# Substitutions in a minibinder against a YlbF family regulator

The starting design was a 63-residue, three-helix minibinder set against a mostly helical surface of a YlbF family regulator from Thermanaerothrix. No design was made or assayed; all structures and outcomes were computed.

Target sequence: MLSPEIIAAAQALGESLRQHPLVQAYHLALSRFEADPEAVDLEQRLYALFTDLVRRQEGGEVLSRAEIQFYNNLKQQVFQHPSIQAREEALNALKPYLATIADELTLRLGIDYSAAVLAVENHSA

Starting binder: MTFLERLARFFELVERYPDDEDVAEFARERGAYLIATYLLAGIPNPEERERLLREYFRSIIRR

Folding the sequences together gives this model.
Amino acid sequence: MLSPEIIAAAQALGESLRQHPLVQAYHLALSRFEADPEAVDLEQRLYALFTDLVRRQEGGEVLSRAEIQFYNNLKQQVFQHPSIQAREEALNALKPYLATIADELTLRLGIDYSAAVLAVENHSA
Amino acid sequence: MTFLERLARFFELVERYPDDEDVAEFARERGAYLIATYLLAGIPNPEERERLLREYFRSIIRR
């Protein structure tokens, strides 16, 4: 349970971060992606195909090269879609900035913040 | 199916098409996804678990 003081500090940090241009750019790109039904459908189709191929292979089916090539072609369509590209480019620009925030937390805590968070995700998600 | 049985099926595909880059990439993505399903198995809400799996899949293919 987070104390009221920690919650208030987290909220103030969050409000400040929302003003940063990289955070705003990512939120805009994400919003545009979510409002683009072609992009959303394309990613959903790729994930559905991937999970279907995994299920069939685990069931003993021998997947053909053609099916795997079709999957890769669909994956390339996802990578080339402008709304998806914009989202990924904005995220990649944002990641180093988020890393500097994690570094500052590490300095103040005396604990490697990024390593501790990563360990939680690997053990319990 | 156990984790070891799932791992064995991973190697079957790679062994069947040993020089195919598309197959090798799919096999790596499948392996990473399988690990994620075990790591996220502790999340009780199935909708949240599926959302996290989709986000993780997105991260896997990005590289």
């Amino acid at each position: 349970m987070l104390s009221p003081e920690i919650i208030a500090a987290a909220q103030a940090l969050g409000e400040s971060l929302r003003q940063h241009p990289l955070v705003q750019a990512y939120h805009l790109a994400l919003s545009r992606f979510e409002a683009d039904p072609e992009a959303v459908d394309l990613e959903q189709r790729l994930y559905a195909l991937f999970t279907d191929l995994v299920r069939r292979q685990e069931g003993g089916e021998v997947l053909s090269r053609a099916e795997i090539q079709f999957y890769n072609n669909l994956k390339q369509q996802v990578f080339q879609h402008p709304s998806i590209q914009a989202r990924e480019e904005a995220l990649n620009a944002l990641k180093p900035y988020l890393a500097t925030i994690a570094d500052e937390l590490t300095l103040r805590l005396g604990i490697d913040y990024s390593a501790a968070v990563l360990a939680v995700e690997n053990h319990s998600a | 199916m156990t984790f070891l049985e799932r791992l064995a099926r991973f190697f079957e595909l790679v062994e069947r098409y040993p020089d195919d880059e598309d197959v090798a990439e799919f096999a790596r993505e499948r392996g990473a996804y399988l690990i994620a399903t075990y790591l996220l198995a502790g999340i009780p809400n199935p909708e949240e678990r599926e959302r996290l799996l989709r986000e993780y899949f997105r991260s896997i293919i990005r590289r």

Binder Phe26, Tyr33 and Phe57, from helices 2 and 3, covered a hydrophobic patch around target Tyr47 and Phe50, while helix 1 lay against target Gln57 and Glu58. Salt bridges joined binder Asp20, Glu29, Arg58 and Arg62 to target Arg65, Lys75, Glu43 and Glu88, respectively.

Each trial modified the best binder so far, called the template.

## Trial 1: Leu39 to Val, Phe57 to Leu

For Leu39 to Val with Phe57 to Leu, the predicted binding verdict was unfavorable. In helix 3, Leu57 still met target Tyr47 and Phe50 but no longer reached Leu46, and Val39 lost a marginal contact. The binder shifted and lost its hydrogen bonds to target Tyr47, suggesting that leucine filled this patch less well than a ring.

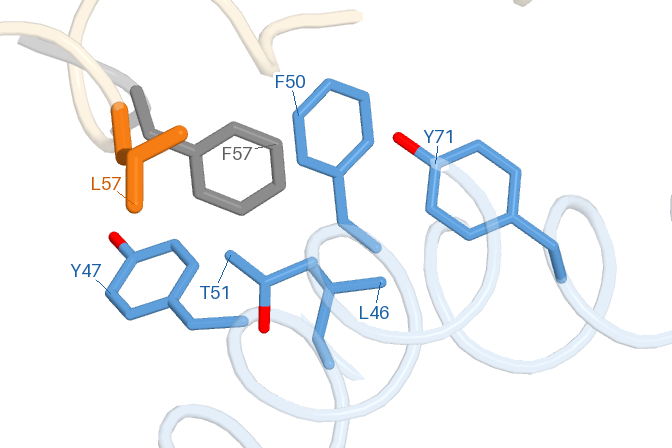
Phe57 to Leu near target Leu46, Tyr47 and Phe50, with the old side chain gray, the new one orange and target residues blue. These views use one predicted model apiece and draw its polar contacts as dashes; some don't hold up in repeat predictions, and the text doesn't count them.

## Trial 2: Tyr33 to Phe, Leu39 to Ala

Predicted affinity with Tyr33 to Phe and Leu39 to Ala declined steeply from the template. The variant could not be placed reliably. Tyr33 had hydrogen-bonded to target Tyr47, whereas Leu39 had only grazed target Asn122, so the missing hydroxyl was a plausible but unisolated cause.

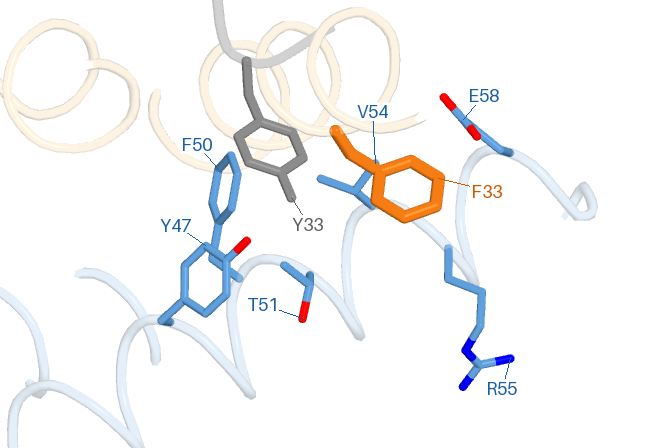
Tyr33 to Phe, overlaid on the template pose near target Tyr47, Phe50 and Thr51.

## Trial 3: Leu13 to Ile, Phe57 to His

With Leu13 to Ile and Phe57 to His, the binder was predicted to be on par with the template. His57 kept the packing against target Leu46, Tyr47 and Phe50 and added a hydrogen bond to target Tyr71, consistent with a ring suiting this site. Ile13 exchanged target Gln57 for Leu63.

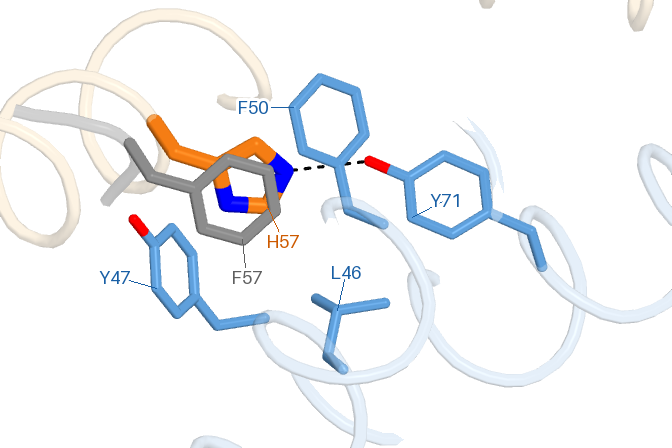
Phe57 to His near target Leu46, Tyr47, Phe50 and Tyr71.

## Trial 4: Asp22 to Glu, Ile61 to Met

Asp22 to Glu with Ile61 to Met left modelled binding essentially unmoved. The longer Glu22 traded a hydrogen bond to target Asn72 for a salt bridge to target Arg65. Met61, also hydrophobic, rested on target Lys75 and Phe79 as isoleucine had.

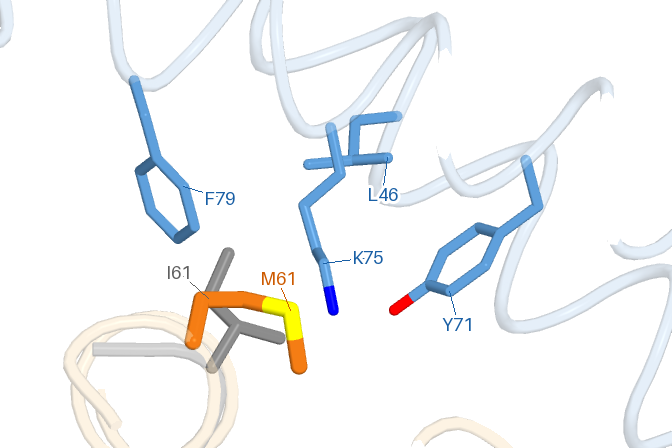
Ile61 to Met near target Lys75 and Phe79.

## Trial 5: Ile43 to Met, Leu53 to Lys

The variant carrying Ile43 to Met and Leu53 to Lys gave a large predicted affinity loss. Loop residue Met43 settled on target His123, Lys53 lost a glancing contact with target Tyr47, and the binder moved. Both original residues were peripheral, so their contacts did not explain so large a loss.

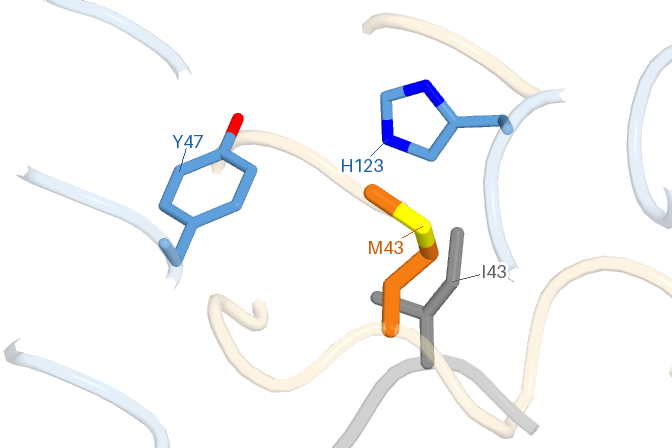
Ile43 to Met with target Tyr47 and His123, the old binder overlaid on the new pose.

## Trial 6: Gly42 to Asp, Arg54 to Gln

For Gly42 to Asp with Arg54 to Gln, the computed binding verdict was favorable. Loop residue Asp42 brushed target Asn122, and Gln54 kept arginine's packing on target Tyr47 without the charge. Binder Arg62 gained contact with target Phe79. These small changes offered no clear explanation. Both substitutions entered the template.

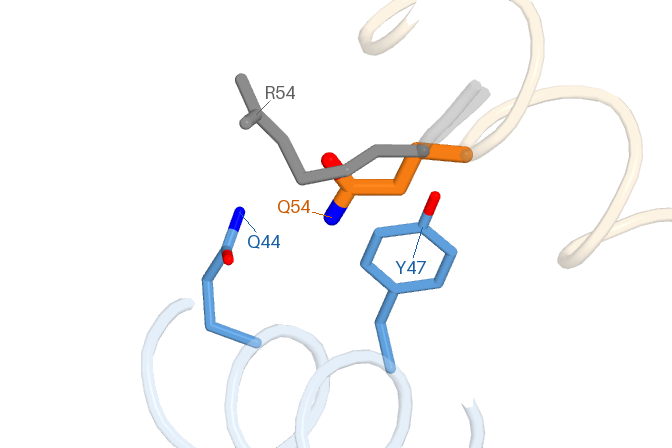
Arg54 to Gln near target Gln44 and Tyr47.

## Trial 7: Glu25 to Asn, Arg58 to Ala

Predicted affinity with Glu25 to Asn and Arg58 to Ala fell far below the template. No dependable binding mode emerged. Glu25 had paired with target Lys75 and Arg58 with target Glu43, so removing both charges may have unanchored helices 2 and 3.

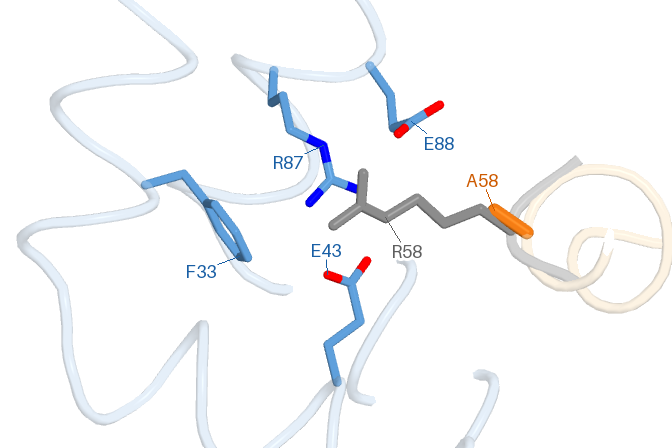
Arg58 to Ala, overlaid on the template pose near target Glu43 and Arg87.

## Trial 8: Arg30 to Asn, Arg58 to Gln

Arg30 to Asn with Arg58 to Gln was expected to make a far poorer binder than the template. Its placement was uncertain. The arginines had supplied packing and salt bridges to target Glu58 and Glu43, respectively, which shorter, neutral amides probably could not replace.

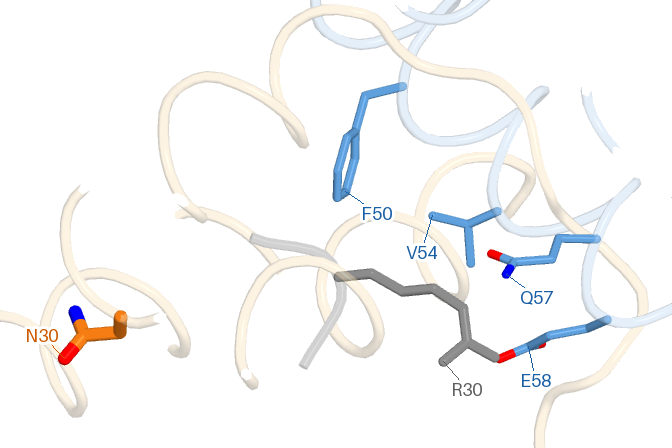
Arg30 to Asn, overlaid on the template pose near target Val54, Gln57 and Glu58.

## Trial 9: Asp42 to Ser, Arg58 to Met

Asp42 to Ser with Arg58 to Met pushed modelled binding sharply downward. No reliable complex resulted. Methionine retained much of arginine's length but could not pair with target Glu43, suggesting that charge mattered, although the loss of Asp42 beside target Asn122 may have contributed.

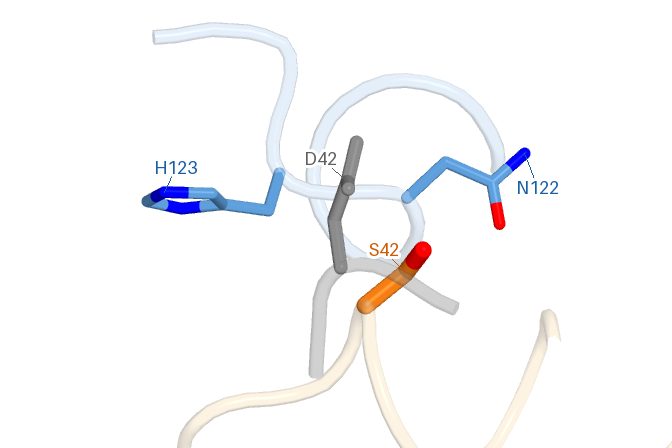
Asp42 to Ser, overlaid on the template pose near target Asn122 and His123.

## Trial 10: Arg6 to Ser, Tyr17 to Ile, Glu29 to Gln

Combining Arg6 to Ser, Tyr17 to Ile and Glu29 to Gln gave a predicted affinity loss. Ser6 gave up the salt bridge to target Glu58, and Ile17 the hydrogen bond to the target Leu63 backbone. Gln29 held target Lys75 by a hydrogen bond instead of a salt bridge. Any of these polar losses could have mattered.

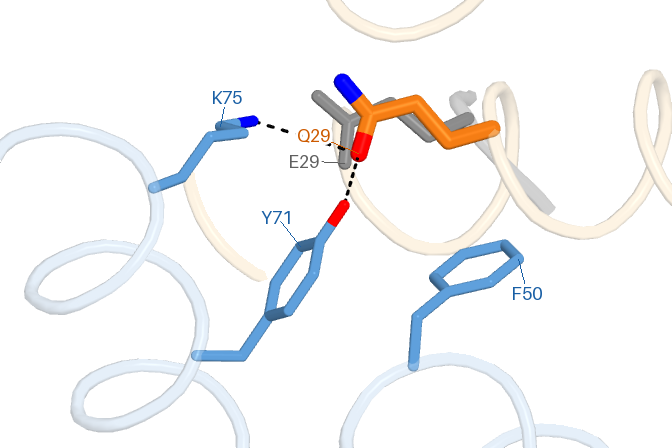
Glu29 to Gln near target Phe50, Tyr71 and Lys75.

## Trial 11: Leu13 to Asn, Glu25 to Asp, Tyr56 to Leu

For Leu13 to Asn, Glu25 to Asp and Tyr56 to Leu, the predicted binding verdict was unfavorable. Asn13 hydrogen-bonded to target Gln57 and the Leu63 backbone, but binder Arg9 and Tyr17 lost their bonds to those residues. Asp25, presumably too short, no longer reached target Lys75. Position 56 stayed outside the interface.

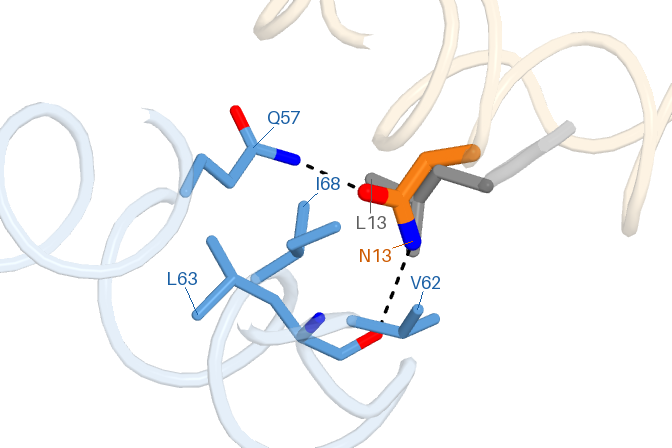
Leu13 to Asn near target Gln57, Leu63 and Ile68.

## Trial 12: Arg6 to Lys, Asp20 to Leu, Asp42 to Glu

Computed affinity with Arg6 to Lys, Asp20 to Leu and Asp42 to Glu dropped far below the template. The binder found no convincing position. Only Leu20 altered a charge, removing the partner of target Arg65, which made it a reasonable but unproven cause.

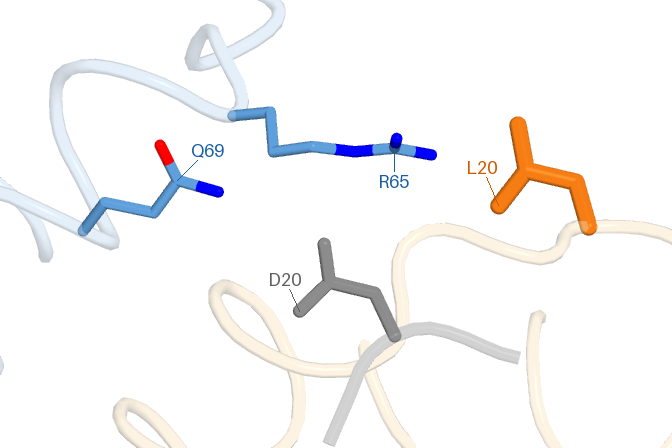
Asp20 to Leu, overlaid on the template pose near target Arg65 and Gln69.

## Trial 13: Asp42 to Glu, Arg58 to Met

With Asp42 to Glu and Arg58 to Met, the binder was predicted to be much poorer than the template. Keeping an acid at position 42 did not restore a trustworthy pose. This again suggested a need for the salt bridge to target Glu43, though Arg58 was not changed alone.

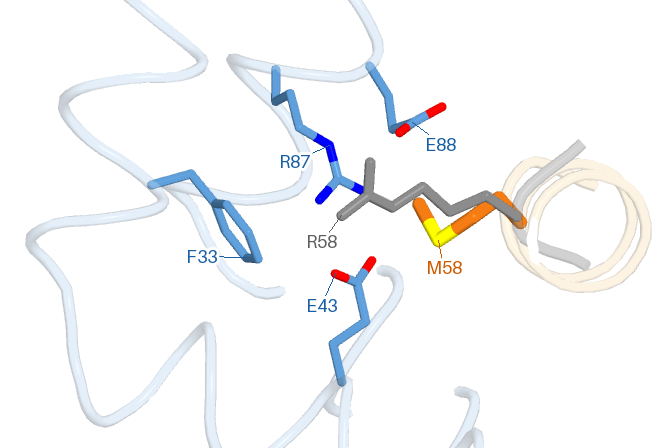
Arg58 to Met near target Glu43, Arg87 and Glu88.

## Trial 14: Gln54 to Tyr, Tyr56 to Met

Gln54 to Tyr with Tyr56 to Met moved predicted binding in neither direction appreciably. Tyr54 stayed on target Tyr47 and added packing and a hydrogen bond with target Glu43, perhaps offset by binder Arg62 leaving target Phe79. Met56 made no lasting contact.

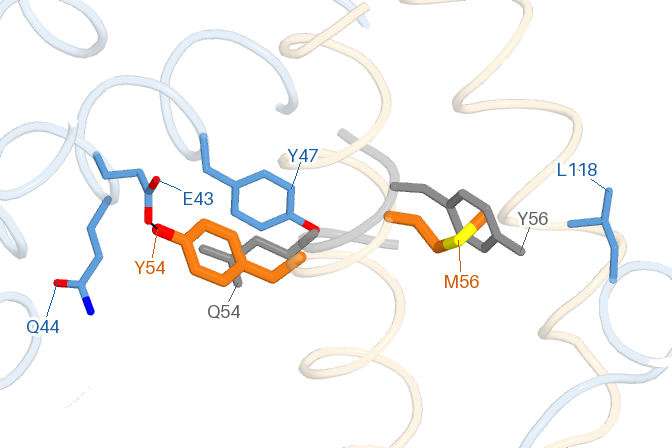
Gln54 to Tyr and Tyr56 to Met, with target Glu43, Gln44 and Tyr47.

## Trial 15: Asp20 to Glu, Glu29 to Asp, Ile61 to Ala

The variant carrying Asp20 to Glu, Glu29 to Asp and Ile61 to Ala gave a large predicted affinity loss. Both acids kept their salt bridges, but Ala61 only skimmed target Lys75 and Phe79, and the binder shifted. Lost hydrophobic bulk at position 61 was the simplest inference.

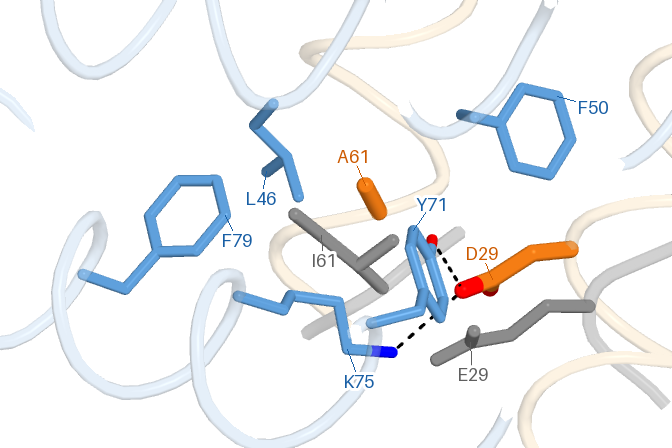
Glu29 to Asp and Ile61 to Ala near target Phe50, Tyr71, Lys75 and Phe79.

## Trial 16: Met1 to Arg, Asp42 to Leu, Arg62 to Tyr

For Met1 to Arg, Asp42 to Leu and Arg62 to Tyr, the modelled binding verdict was strongly unfavorable. Tyr62 spread over target Val78, Phe79 and Ile84 and hydrogen-bonded to target Glu43, but forfeited the salt bridge to target Glu88. Positions 1 and 42 lost touch with target Glu58 and Asn122. The contacts singled out no cause.

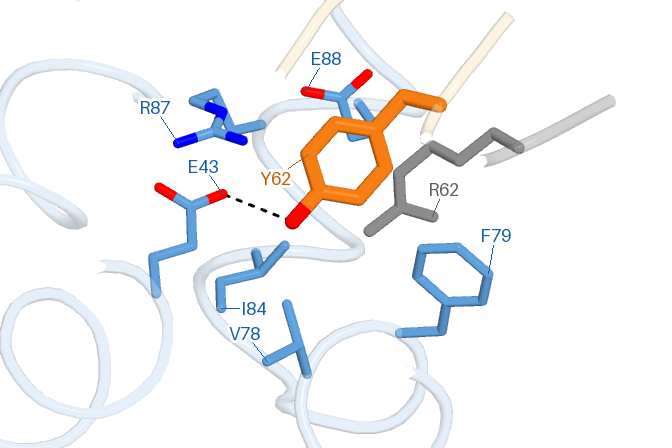
Arg62 to Tyr near target Glu43, Phe79, Ile84 and Glu88.

## Trial 17: Leu13 to Arg, Phe26 to Tyr, Arg62 to Phe

Predicted affinity with Leu13 to Arg, Phe26 to Tyr and Arg62 to Phe showed no real departure from the template. Arg13 left target Ile68, while Tyr26 reached it and hydrogen-bonded to target Gln57. Phe62 exchanged its predecessor's salt bridge for added packing on target Val78 and Ile84. Gains and losses may have cancelled.

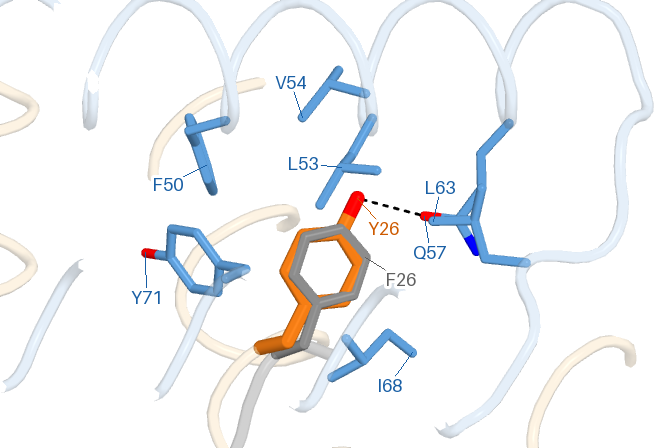
Phe26 to Tyr near target Phe50, Gln57, Ile68 and Tyr71.

## Trial 18: Leu4 to Glu, Phe26 to Leu, Arg30 to Met

Leu4 to Glu, Phe26 to Leu and Arg30 to Met were predicted to make a better binder than the template. Met30 gave up polar bonds to target Gln57 and Glu58 but extended its packing to target Phe50 and Leu53. The smaller Leu26 left target Leu53 and Leu63 for Ile68, and binder Phe10 joined the interface. Glu4 made no steady contact. Joint repacking of the hydrophobic patch probably helped, and all three substitutions were kept.

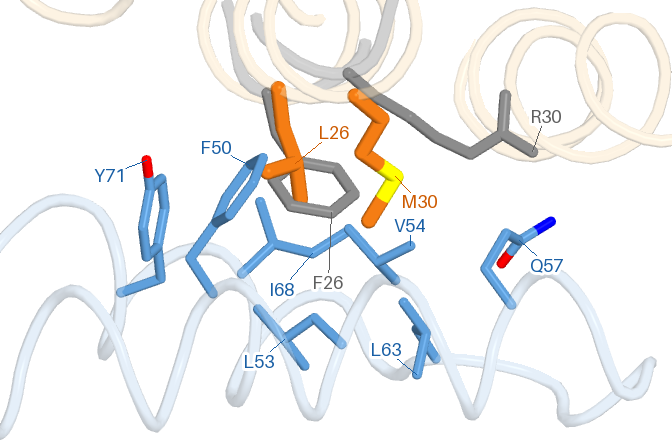
Phe26 to Leu and Arg30 to Met near target Phe50, Leu53, Val54 and Ile68.

## The resulting design and the target's preferences

The best design came from trial 18 and combined Leu4 to Glu, Phe26 to Leu, Arg30 to Met, Gly42 to Asp and Arg54 to Gln. It was predicted to bind far better than the start, with a confidently modelled interface.

Final binder: MTFEERLARFFELVERYPDDEDVAELAREMGAYLIATYLLADIPNPEERERLLQEYFRSIIRR

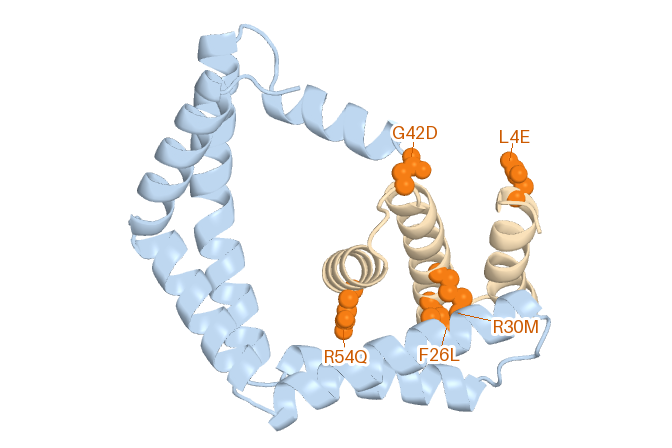
The final complex, with the target pale blue, the binder pale orange and side chains differing from the start as orange spheres.

The predictions favored a hydrophobic center, with binder Phe10, Leu26 and Met30 covering target Phe50, Leu53, Val54 and Ile68. Beside it they favored Tyr33 hydrogen-bonded to target Tyr47, a ring at position 57, and a sizeable nonpolar residue such as isoleucine or methionine at 61.

At the rim, they favored binder acids at 20, 25 and 29 for target Arg65 and Lys75, binder Tyr17 for the target Leu63 backbone, and binder Arg58 for target Glu43. Binder positions 13, 22 and 54 accepted some variety. Every variant replacing Arg58 or Asp42 fared far worse, although the slight contacts of Asp42 did not explain its part.

Because substitutions always came in groups, these assignments remained inferences. Overall, the predictions argued against neutralizing binder Asp20 or Arg58, shrinking Ile61 to alanine, or assuming that an added hydrogen bond would improve a design.